The starting design is a minibinder of 91 residues, modelled against the largely helical nucleoid-associated protein DIP0260 from Actinomycetes.

The target sequence is: MTQPDMSQILAQAQQMQAKLQEAQREILATTVTGTAGNGLVSIDMQGNGMVSSVTIDPKVVDADDVETLQDLLVGAFAEAHEKLGTLAEQKMGPLSQGFDGLGGMF

The starting binder sequence is: SAEERARRIAERLMRLPPERFERFLRRRGRGVPPQLVDFVVKSYQALDFFENGGLFPKRPERLREKFFEALSKFVKRFMPDQLDEMLEELD

The two are predicted to dock like this:
């Protein structure tokens, strides 16, 4: 047994495919929330990167100071994006290890 | 060498969009167990999903490199009689 046989390779490939698909499903089913200004602005972002809602406290809506709202929105987007990136890294880390193992089997 | 040709094929395959990667691999991989072809195709689709979605800006090259190594070994081991034909087609 100097090399894994075909049935071992197939079983591991099927396991890894299932884990890969599950990780994708979990990310796509997730919504994260980014906030700024201690909650004055909040953004819900789905696992595919789409923004599903924006919430703005009326206190920050000022026609004479649009720049503050713009800055808060940028901050809220950045936090939401960071949370998704962290989730994706957490879900794909084990798959990176799996690619190493499978490469050794081919 | 066969290893060098397999690595060149893997490099060129990974320049393809996922749809073309799948068509190429399913056509050339007819003699390979379908479960292995499915695994390779689905892995590339997942890699593209994360890279094009912007979710892995900090680590895309590491995961991509690992898949490249696995793909290269897959091509060499399971498609050794087709290496020159694949290189010519992907040229």
């Amino acid at each position: 047994m100097t090399q894994p046989d075909m049935s071992q390779i197939l079983a591991q490939a099927q396991q890894m495919q299932a884990k890969l698909q599950e990780a994708q499903r979990e990310i796509l089913a997730t919504t994260v929330t980014g906030t700024a200004g201690n909650g004055l602005v909040s953004i819900d972002m789905q696992g595919n990167g789409m923004v599903s809602s924006v919430t703005i406290d009326p206190k920050v809506v000022d026609a004479d100071d649009v720049e503050t709202l713009q800055d808060l929105l940028v901050g809220a987007f950045a936090e939401a994006h960071e949370k998704l990136g962290t989730l994706a890294e957490q879900k794909m880390g084990p798959l990176s290890q799996g690619f190493d193992g499978l490469g050794g089997m081919f | 060498s066969a290893e060098e040709r397999a690595r060149r094929i893997a490099e060129r395959l990974m320049r393809l969009p996922p749809e073309r990667f799948e068509r190429f691999l399913r056509r050339r991989g007819r003699g390979v167990p379908p479960q292995l072809v499915d695994f390779v195709v689905k892995s590339y689709q997942a890699l593209d999903f994360f890279e094009n979605g912007g979710l892995f800006p900090k680590r895309p090259e590491r995961l991509r490199e690992k898949f490249f190594e696995a793909l290269s070994k897959f091509v060499k081991r399971f498609m050794p009689d087709q290496l020159d034909e694949m290189l010519e087609e992907l040229d």

Every structure and outcome here is a computer's prediction, judged where the two proteins meet, and none is measured.

The binder presents its third and fourth helices and the loop between them. On helix 3, Leu36 and Phe39 lie along the target's stretch from Ile9 to Gln17. The loop sets Phe56 against the target's Ala88, Glu89 and Met92, and helix 4 runs past the target's Phe99 toward Phe106. Each step makes one or two swaps in the template, meaning the best binder so far.

What happens with F74D, in helix 4, where the phenylalanine rests against the target's Phe106? The predicted effect is strongly negative, and the template stays. The binder can no longer be placed reliably, so there are no new contacts to read. A charged carboxylate is probably a poor substitute for a nonpolar partner to that ring.

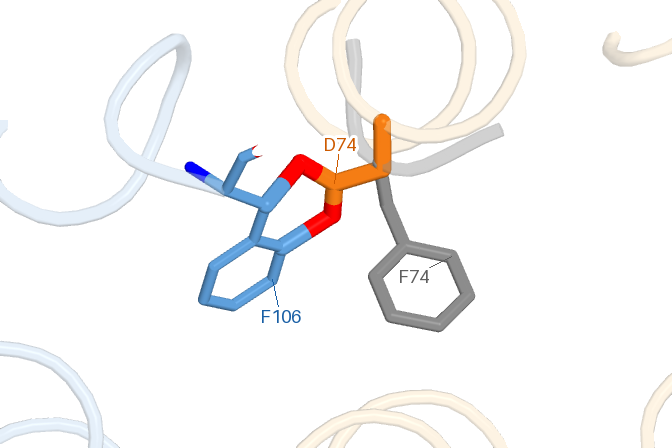
F74D is shown with the old side chain in gray, the new one in orange and the target's Phe106 in blue. The close-ups each come from a single predicted structure, whose polar contacts are dashed; the text counts only contacts that most of the models share.

How about G54N with K73T, given that the loop glycine makes a backbone hydrogen bond to the target's His81, while the helix 4 lysine touches target Gly103 and Phe106 and hydrogen-bonds to the former's backbone? Predicted binding is essentially unchanged, and neither swap is kept. Asn54 has no stable partner, and Thr73 holds only the target's Phe106. The two lost hydrogen bonds may be worth little, or new packing by binder Phe49 and Phe56 may offset them.

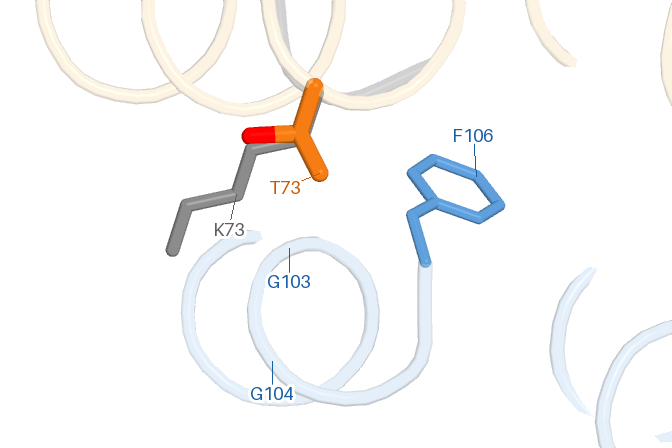
K73T appears beside the target's Gly103, Gly104 and Phe106.

Binder Ala70, on helix 4, only grazes the target's Phe99, Gly103 and Phe106, so what does A70M do? Predicted binding is greatly improved, and this variant becomes the template. Met70 packs against all three residues. Its long, flexible, nonpolar side chain likely fills a space between the two target rings that alanine leaves open.

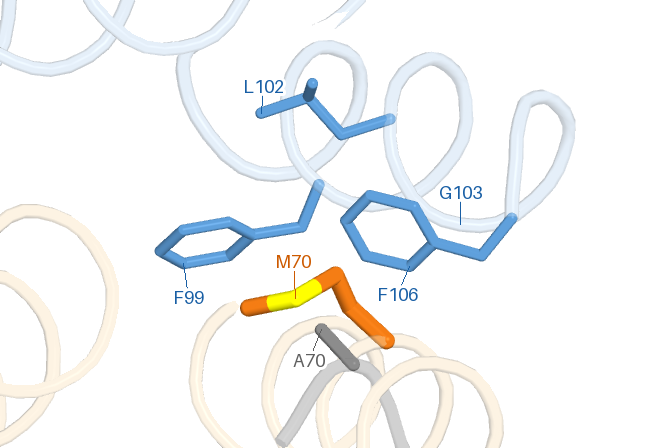
A70M sits among the target's Phe99, Leu102, Gly103 and Phe106.

Does R59V matter, early in helix 4, where the arginine has no lasting target contact in this template? The predicted effect is neutral, and arginine stays. Valine finds no steady partner either, which probably explains the indifference, although contacts shift in the neighbouring binder loop.

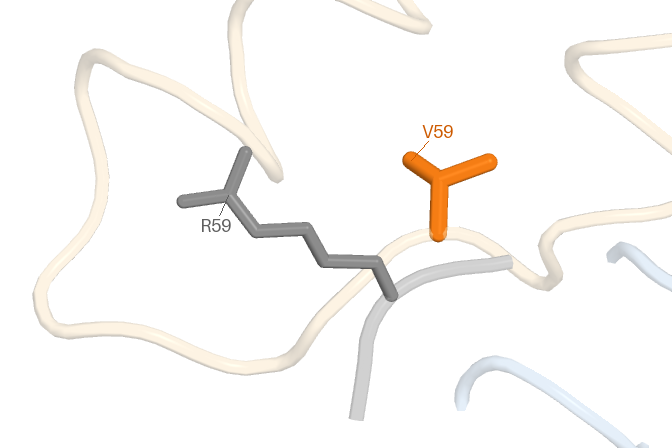
R59V is shown with the old binder laid onto the new pose and no target residue near enough to draw.

And Q35A, on helix 3, where the glutamine now just brushes the target's Leu10? This step leaves predicted binding about where it was, and the template with it. Alanine brushes the same leucine, suggesting that the rest of the glutamine adds little.

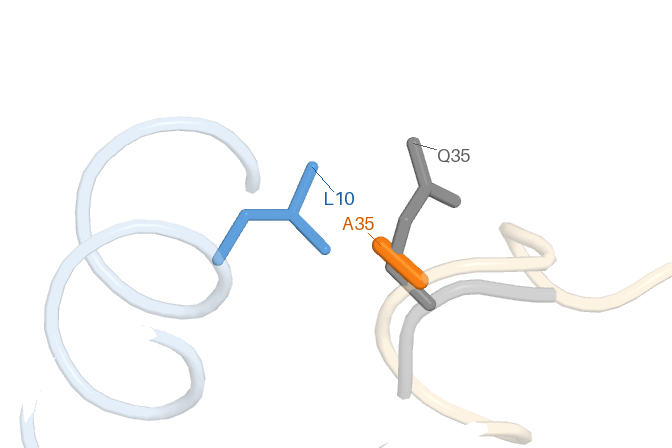
Q35A is seen next to the target's Leu10.

What if S43R and P57E come together, replacing a helix 3 serine that lies against the target's Phe99 and a proline at the start of helix 4 that meets target His81 and Glu82? Predicted binding is sharply reduced, and both are dropped. No trustworthy arrangement of the complex emerges. Arginine may be too large and too charged for the nonpolar surroundings of target Phe99, and glutamate may repel target Glu82, but this step cannot separate the two.

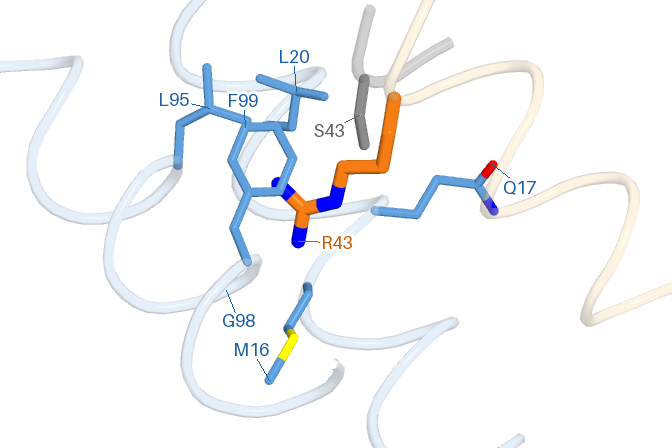
S43R is drawn with the target's Met16, Gln17, Leu20, Leu95, Gly98 and Phe99.

Where does F49I lead, when the helix 3 ring it replaces leans on the target's Leu28? There is no real change in predicted binding, so Phe49 remains. Isoleucine settles against the target's Gln24 instead, apparently trading one modest contact for another.

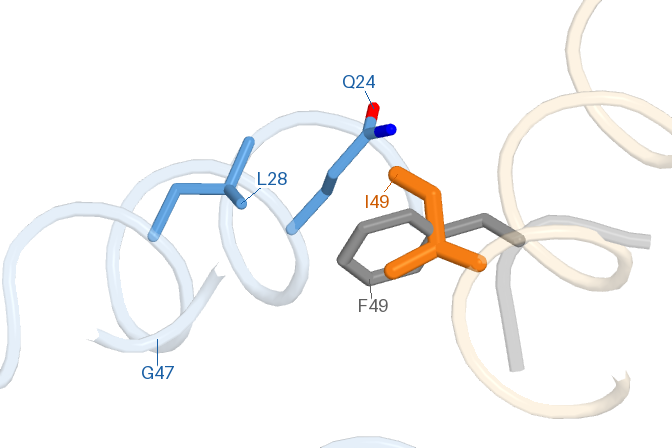
F49I lies near the target's Gln24, Leu28 and Gly47.

What should we expect from P33F with F74M, where the loop proline before helix 3 touches the target's Met6 and Leu10, and the phenylalanine touches its Phe106? Predicted binding holds about level, and the pair is not adopted. Each new side chain keeps its predecessor's partners. Set beside the aspartate result, this suggests that position 74 needs nonpolar bulk more than a ring as such.

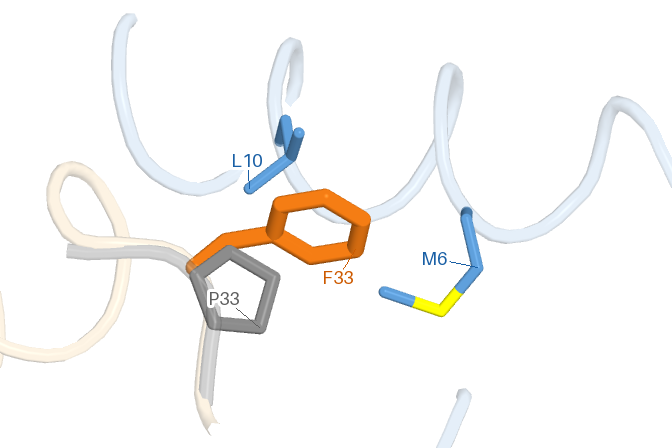
P33F is pictured with the target's Met6 and Leu10.

How does K73Y fare, putting a ring where the lysine lies across the target's Gly103 and Phe106? The predicted effect is negligible, and lysine is retained. Tyrosine covers the same two residues, while binder Glu69 comes near the like-charged target Asp100. With threonine also tolerated in an earlier pair, position 73 seems undemanding.

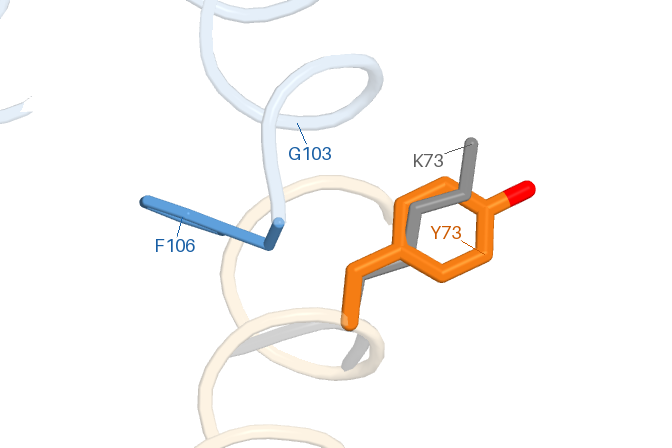
K73Y is shown by the target's Gly103 and Phe106.

What about F39Y with F50M on helix 3, where Phe39 contacts the target's Ala13, Met16, Gln17, Phe99 and Leu102, and Phe50 its Ile27, Ala88 and Met92? Together they leave predicted binding practically unchanged, and the template stands. Tyr39 gives up target Ala13, Met50 gives up target Ile27, and binder Asp38 loses its hydrogen bond to target Gln17. Most of the packing survives, presumably because both replacements remain large and mostly nonpolar.

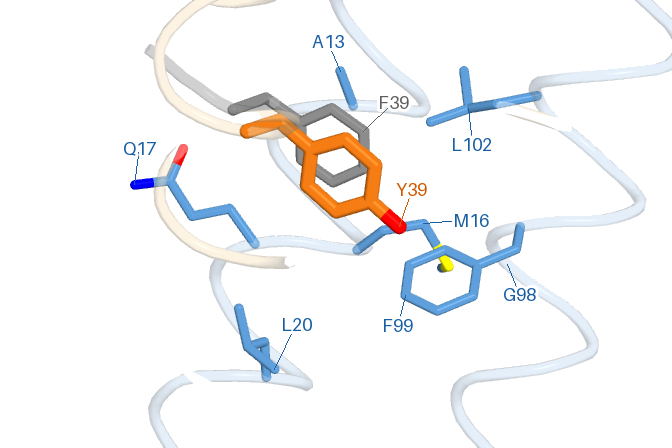
F39Y appears with target residues including Ala13, Met16, Gln17, Phe99 and Leu102.

What follows from D38T, at the helix 3 aspartate that hydrogen-bonds to the target's Gln17? The predicted effect is neutral, and Asp38 stays. Threonine hardly reaches the glutamine. Such a bond may bring little net gain because water can satisfy both partners instead.

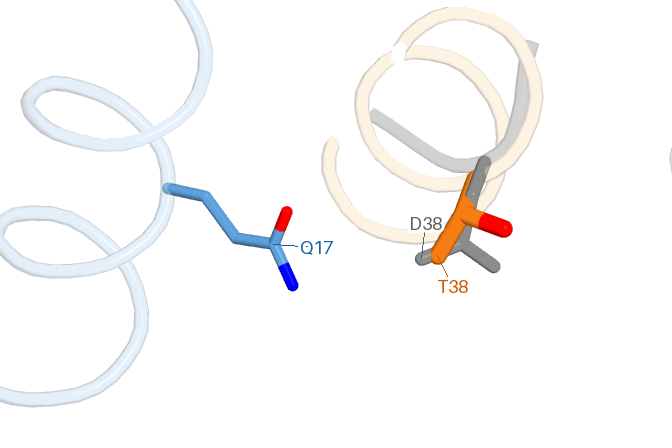
D38T is drawn beside the target's Gln17.

How do two tyrosines on helix 4 behave, F67Y and M70Y, when Phe67 meets the target's Phe99 and Met70 spans its Phe99, Gly103 and Phe106? Predicted binding is reduced, and neither is carried forward. Tyr67 still meets target Phe99, while Tyr70 touches target Phe99, Leu102 and Phe106 but not Gly103. A rigid ring may fit less well than methionine, or a hydroxyl may be costly to bury at either site; either swap could be responsible.

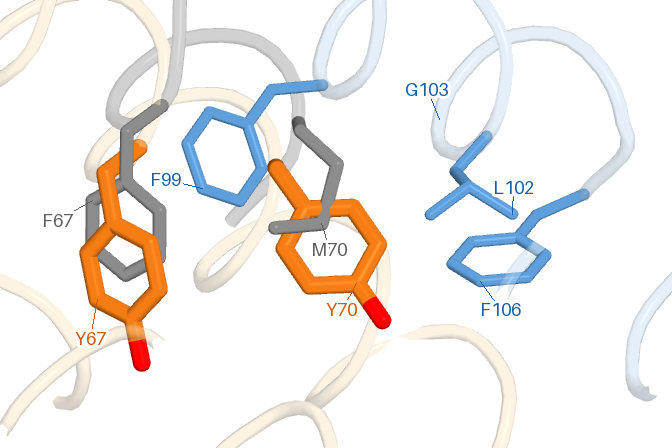
M70Y and F67Y are shown with the target's Phe99, Leu102, Gly103 and Phe106.

What does R62P do to a helix 4 position where the arginine only skims the target's Ser96? Predicted binding is about the same, and the swap is left behind. Proline skims that serine too. It usually strains a helix, and the contacts do not explain why no cost appears here.

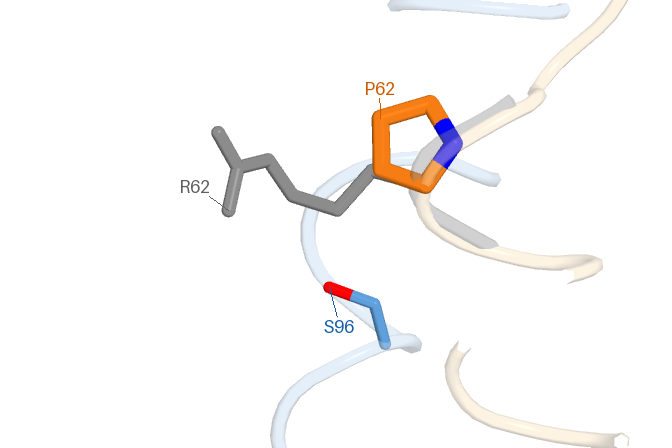
R62P is seen near the target's Ser96.

And A46F with P60I, where the helix 3 alanine scarcely reaches the target's Leu20, Gln24 and Met92, and the helix 4 proline has no stable partner? The predicted effect is positive, and both swaps join Met70 in the template. Phe46 packs against target Leu20, Gln24 and Leu95, Ile60 meets target Met92, and binder Arg59 gains a salt bridge to target Glu89. Filling spare nonpolar space is a plausible reason, though neither swap can claim the credit alone.

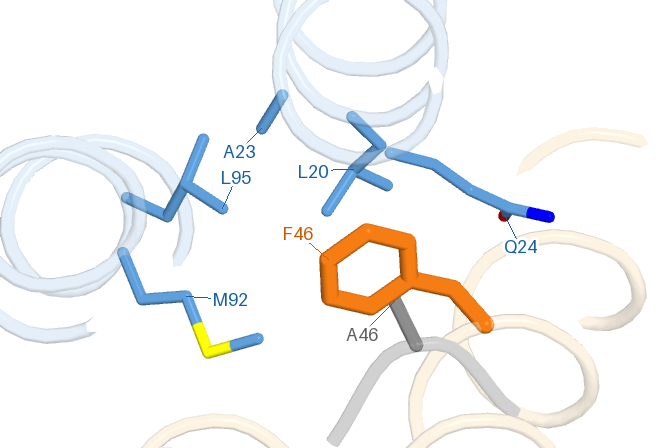
A46F sits among the target's Leu20, Ala23, Gln24, Met92 and Leu95.

What comes of F56S, in the loop, where the ring now contacts the target's Ile27, Leu84, Gly85, Ala88 and Met92? This swap reduces predicted binding, so Phe56 is kept. Serine makes no lasting contact. It is probably too small and polar to bridge two target helices as the ring does, and new polar contacts from binder Gly54 and Arg59 evidently do not make up the difference.

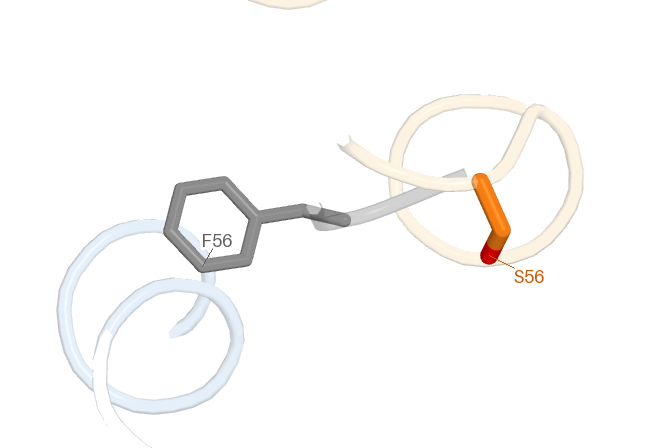
F56S is shown with the old binder overlaid on the new pose and no target residue within drawing range.

How does the template respond to I60P with M70V, given that the isoleucine touches the target's Met92 and the methionine now reaches its Phe99, Leu102, Gly103 and Phe106? The predicted effect is negative, and the pair is set aside. Pro60 still touches target Met92, but Val70 retains only the two target phenylalanines. Valine's shorter reach is a likely cause, although proline may contribute.

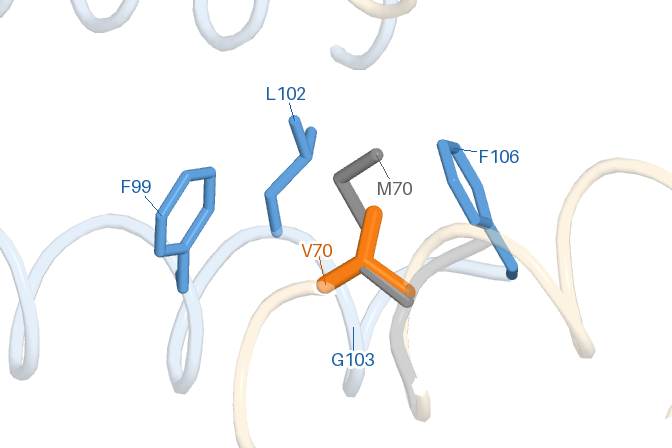
M70V appears with the target's Phe99, Leu102, Gly103 and Phe106.

What of L36N with D38N on helix 3, where the leucine rests on the target's Ile9 and Phe106 and the aspartate hydrogen-bonds to its Gln17? Predicted binding is reduced, and the template holds. Asn36 only grazes target Met6, Ile9, Leu10 and Ala13, and Asn38 only grazes target Gln17. Since D38T shed the same hydrogen bond without a clear cost, suspicion falls on the loss of leucine's nonpolar packing.

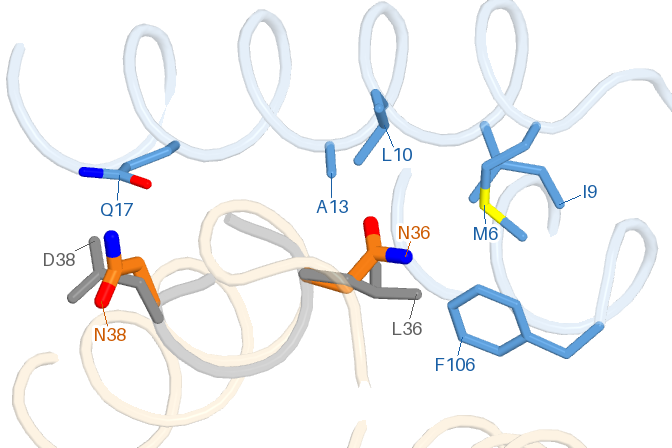
L36N and D38N are drawn with the target's Met6, Ile9, Leu10, Ala13, Gln17 and Phe106.

What happens when M70V is paired with L55G, replacing both the methionine between the target's Phe99 and Phe106 and a loop leucine that lies on its Asn48 and Gly49? The pair has a negative predicted effect and is not kept. Gly55 merely brushes target His81, and Val70 again misses target Leu102 and Gly103. Two setbacks sharing valine point toward position 70, but valine is never tested alone, and glycine may also loosen the loop.

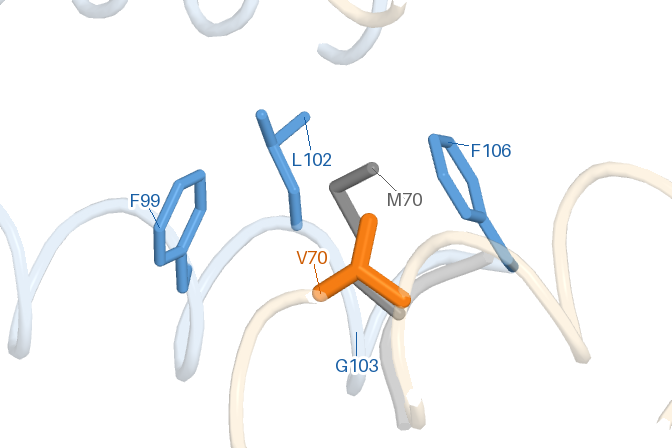
M70V is pictured alongside the target's Phe99, Leu102, Gly103 and Phe106.

How much does F67K change, on helix 4, where the ring sits against the target's Phe99? Predicted binding is greatly reduced, and Phe67 stays. Lysine still touches that target ring, so the contacts alone do not explain the size of the drop. Burying a charge in nonpolar surroundings is a likely cost, and the phenylalanine may also support the binder's own fold.

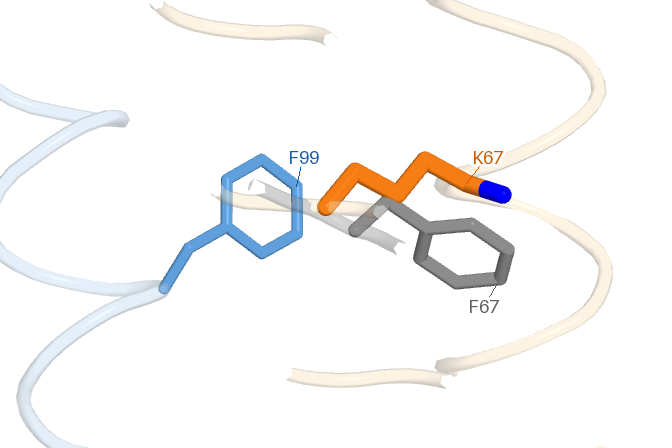
F67K is shown next to the target's Phe99.

The best design in the series carries A46F, P60I and A70M. Its predicted binding is greatly improved over the start, and its interface is modelled with confidence.

Its sequence is: SAEERARRIAERLMRLPPERFERFLRRRGRGVPPQLVDFVVKSYQFLDFFENGGLFPKRIERLREKFFEMLSKFVKRFMPDQLDEMLEELD

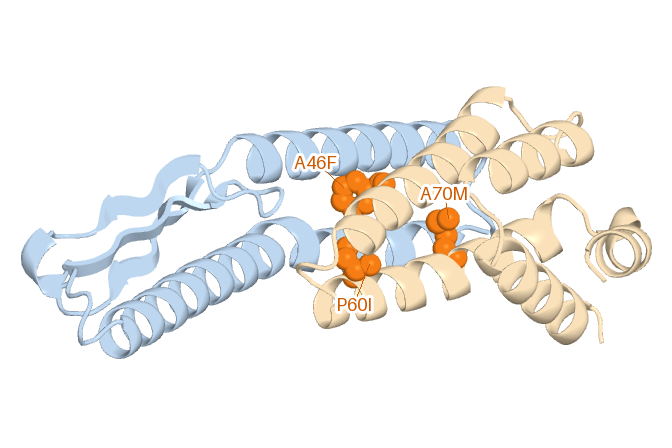
The whole final complex has the target in pale blue, the binder in pale orange and the side chains that differ from the start as orange spheres.

What, then, does this target want from a binder? The predictions favor a long nonpolar face with side chains large enough to reach the target. The clearest case is methionine at binder position 70, between the target's Phe99 and Phe106, flanked by phenylalanine at 67 and phenylalanine or methionine at 74. They also favor a ring at loop position 56 and, on the evidence of paired swaps, leucine at 36 and phenylalanine at 46 together with isoleucine at 60. Binder positions 39 and 50 pack broadly and accept the similarly bulky replacements tried, while 35, 38, 49, 59, 62 and 73 appear tolerant.

The predictions disfavor charge at binder positions 67 and 74 and a small polar residue at 56. With less certainty about the individual swaps, they also disfavor valine or tyrosine at 70, asparagine at 36, and arginine at 43 combined with glutamate at 57. Across these variants, well-fitted nonpolar packing counts for more in predicted binding than any single hydrogen bond.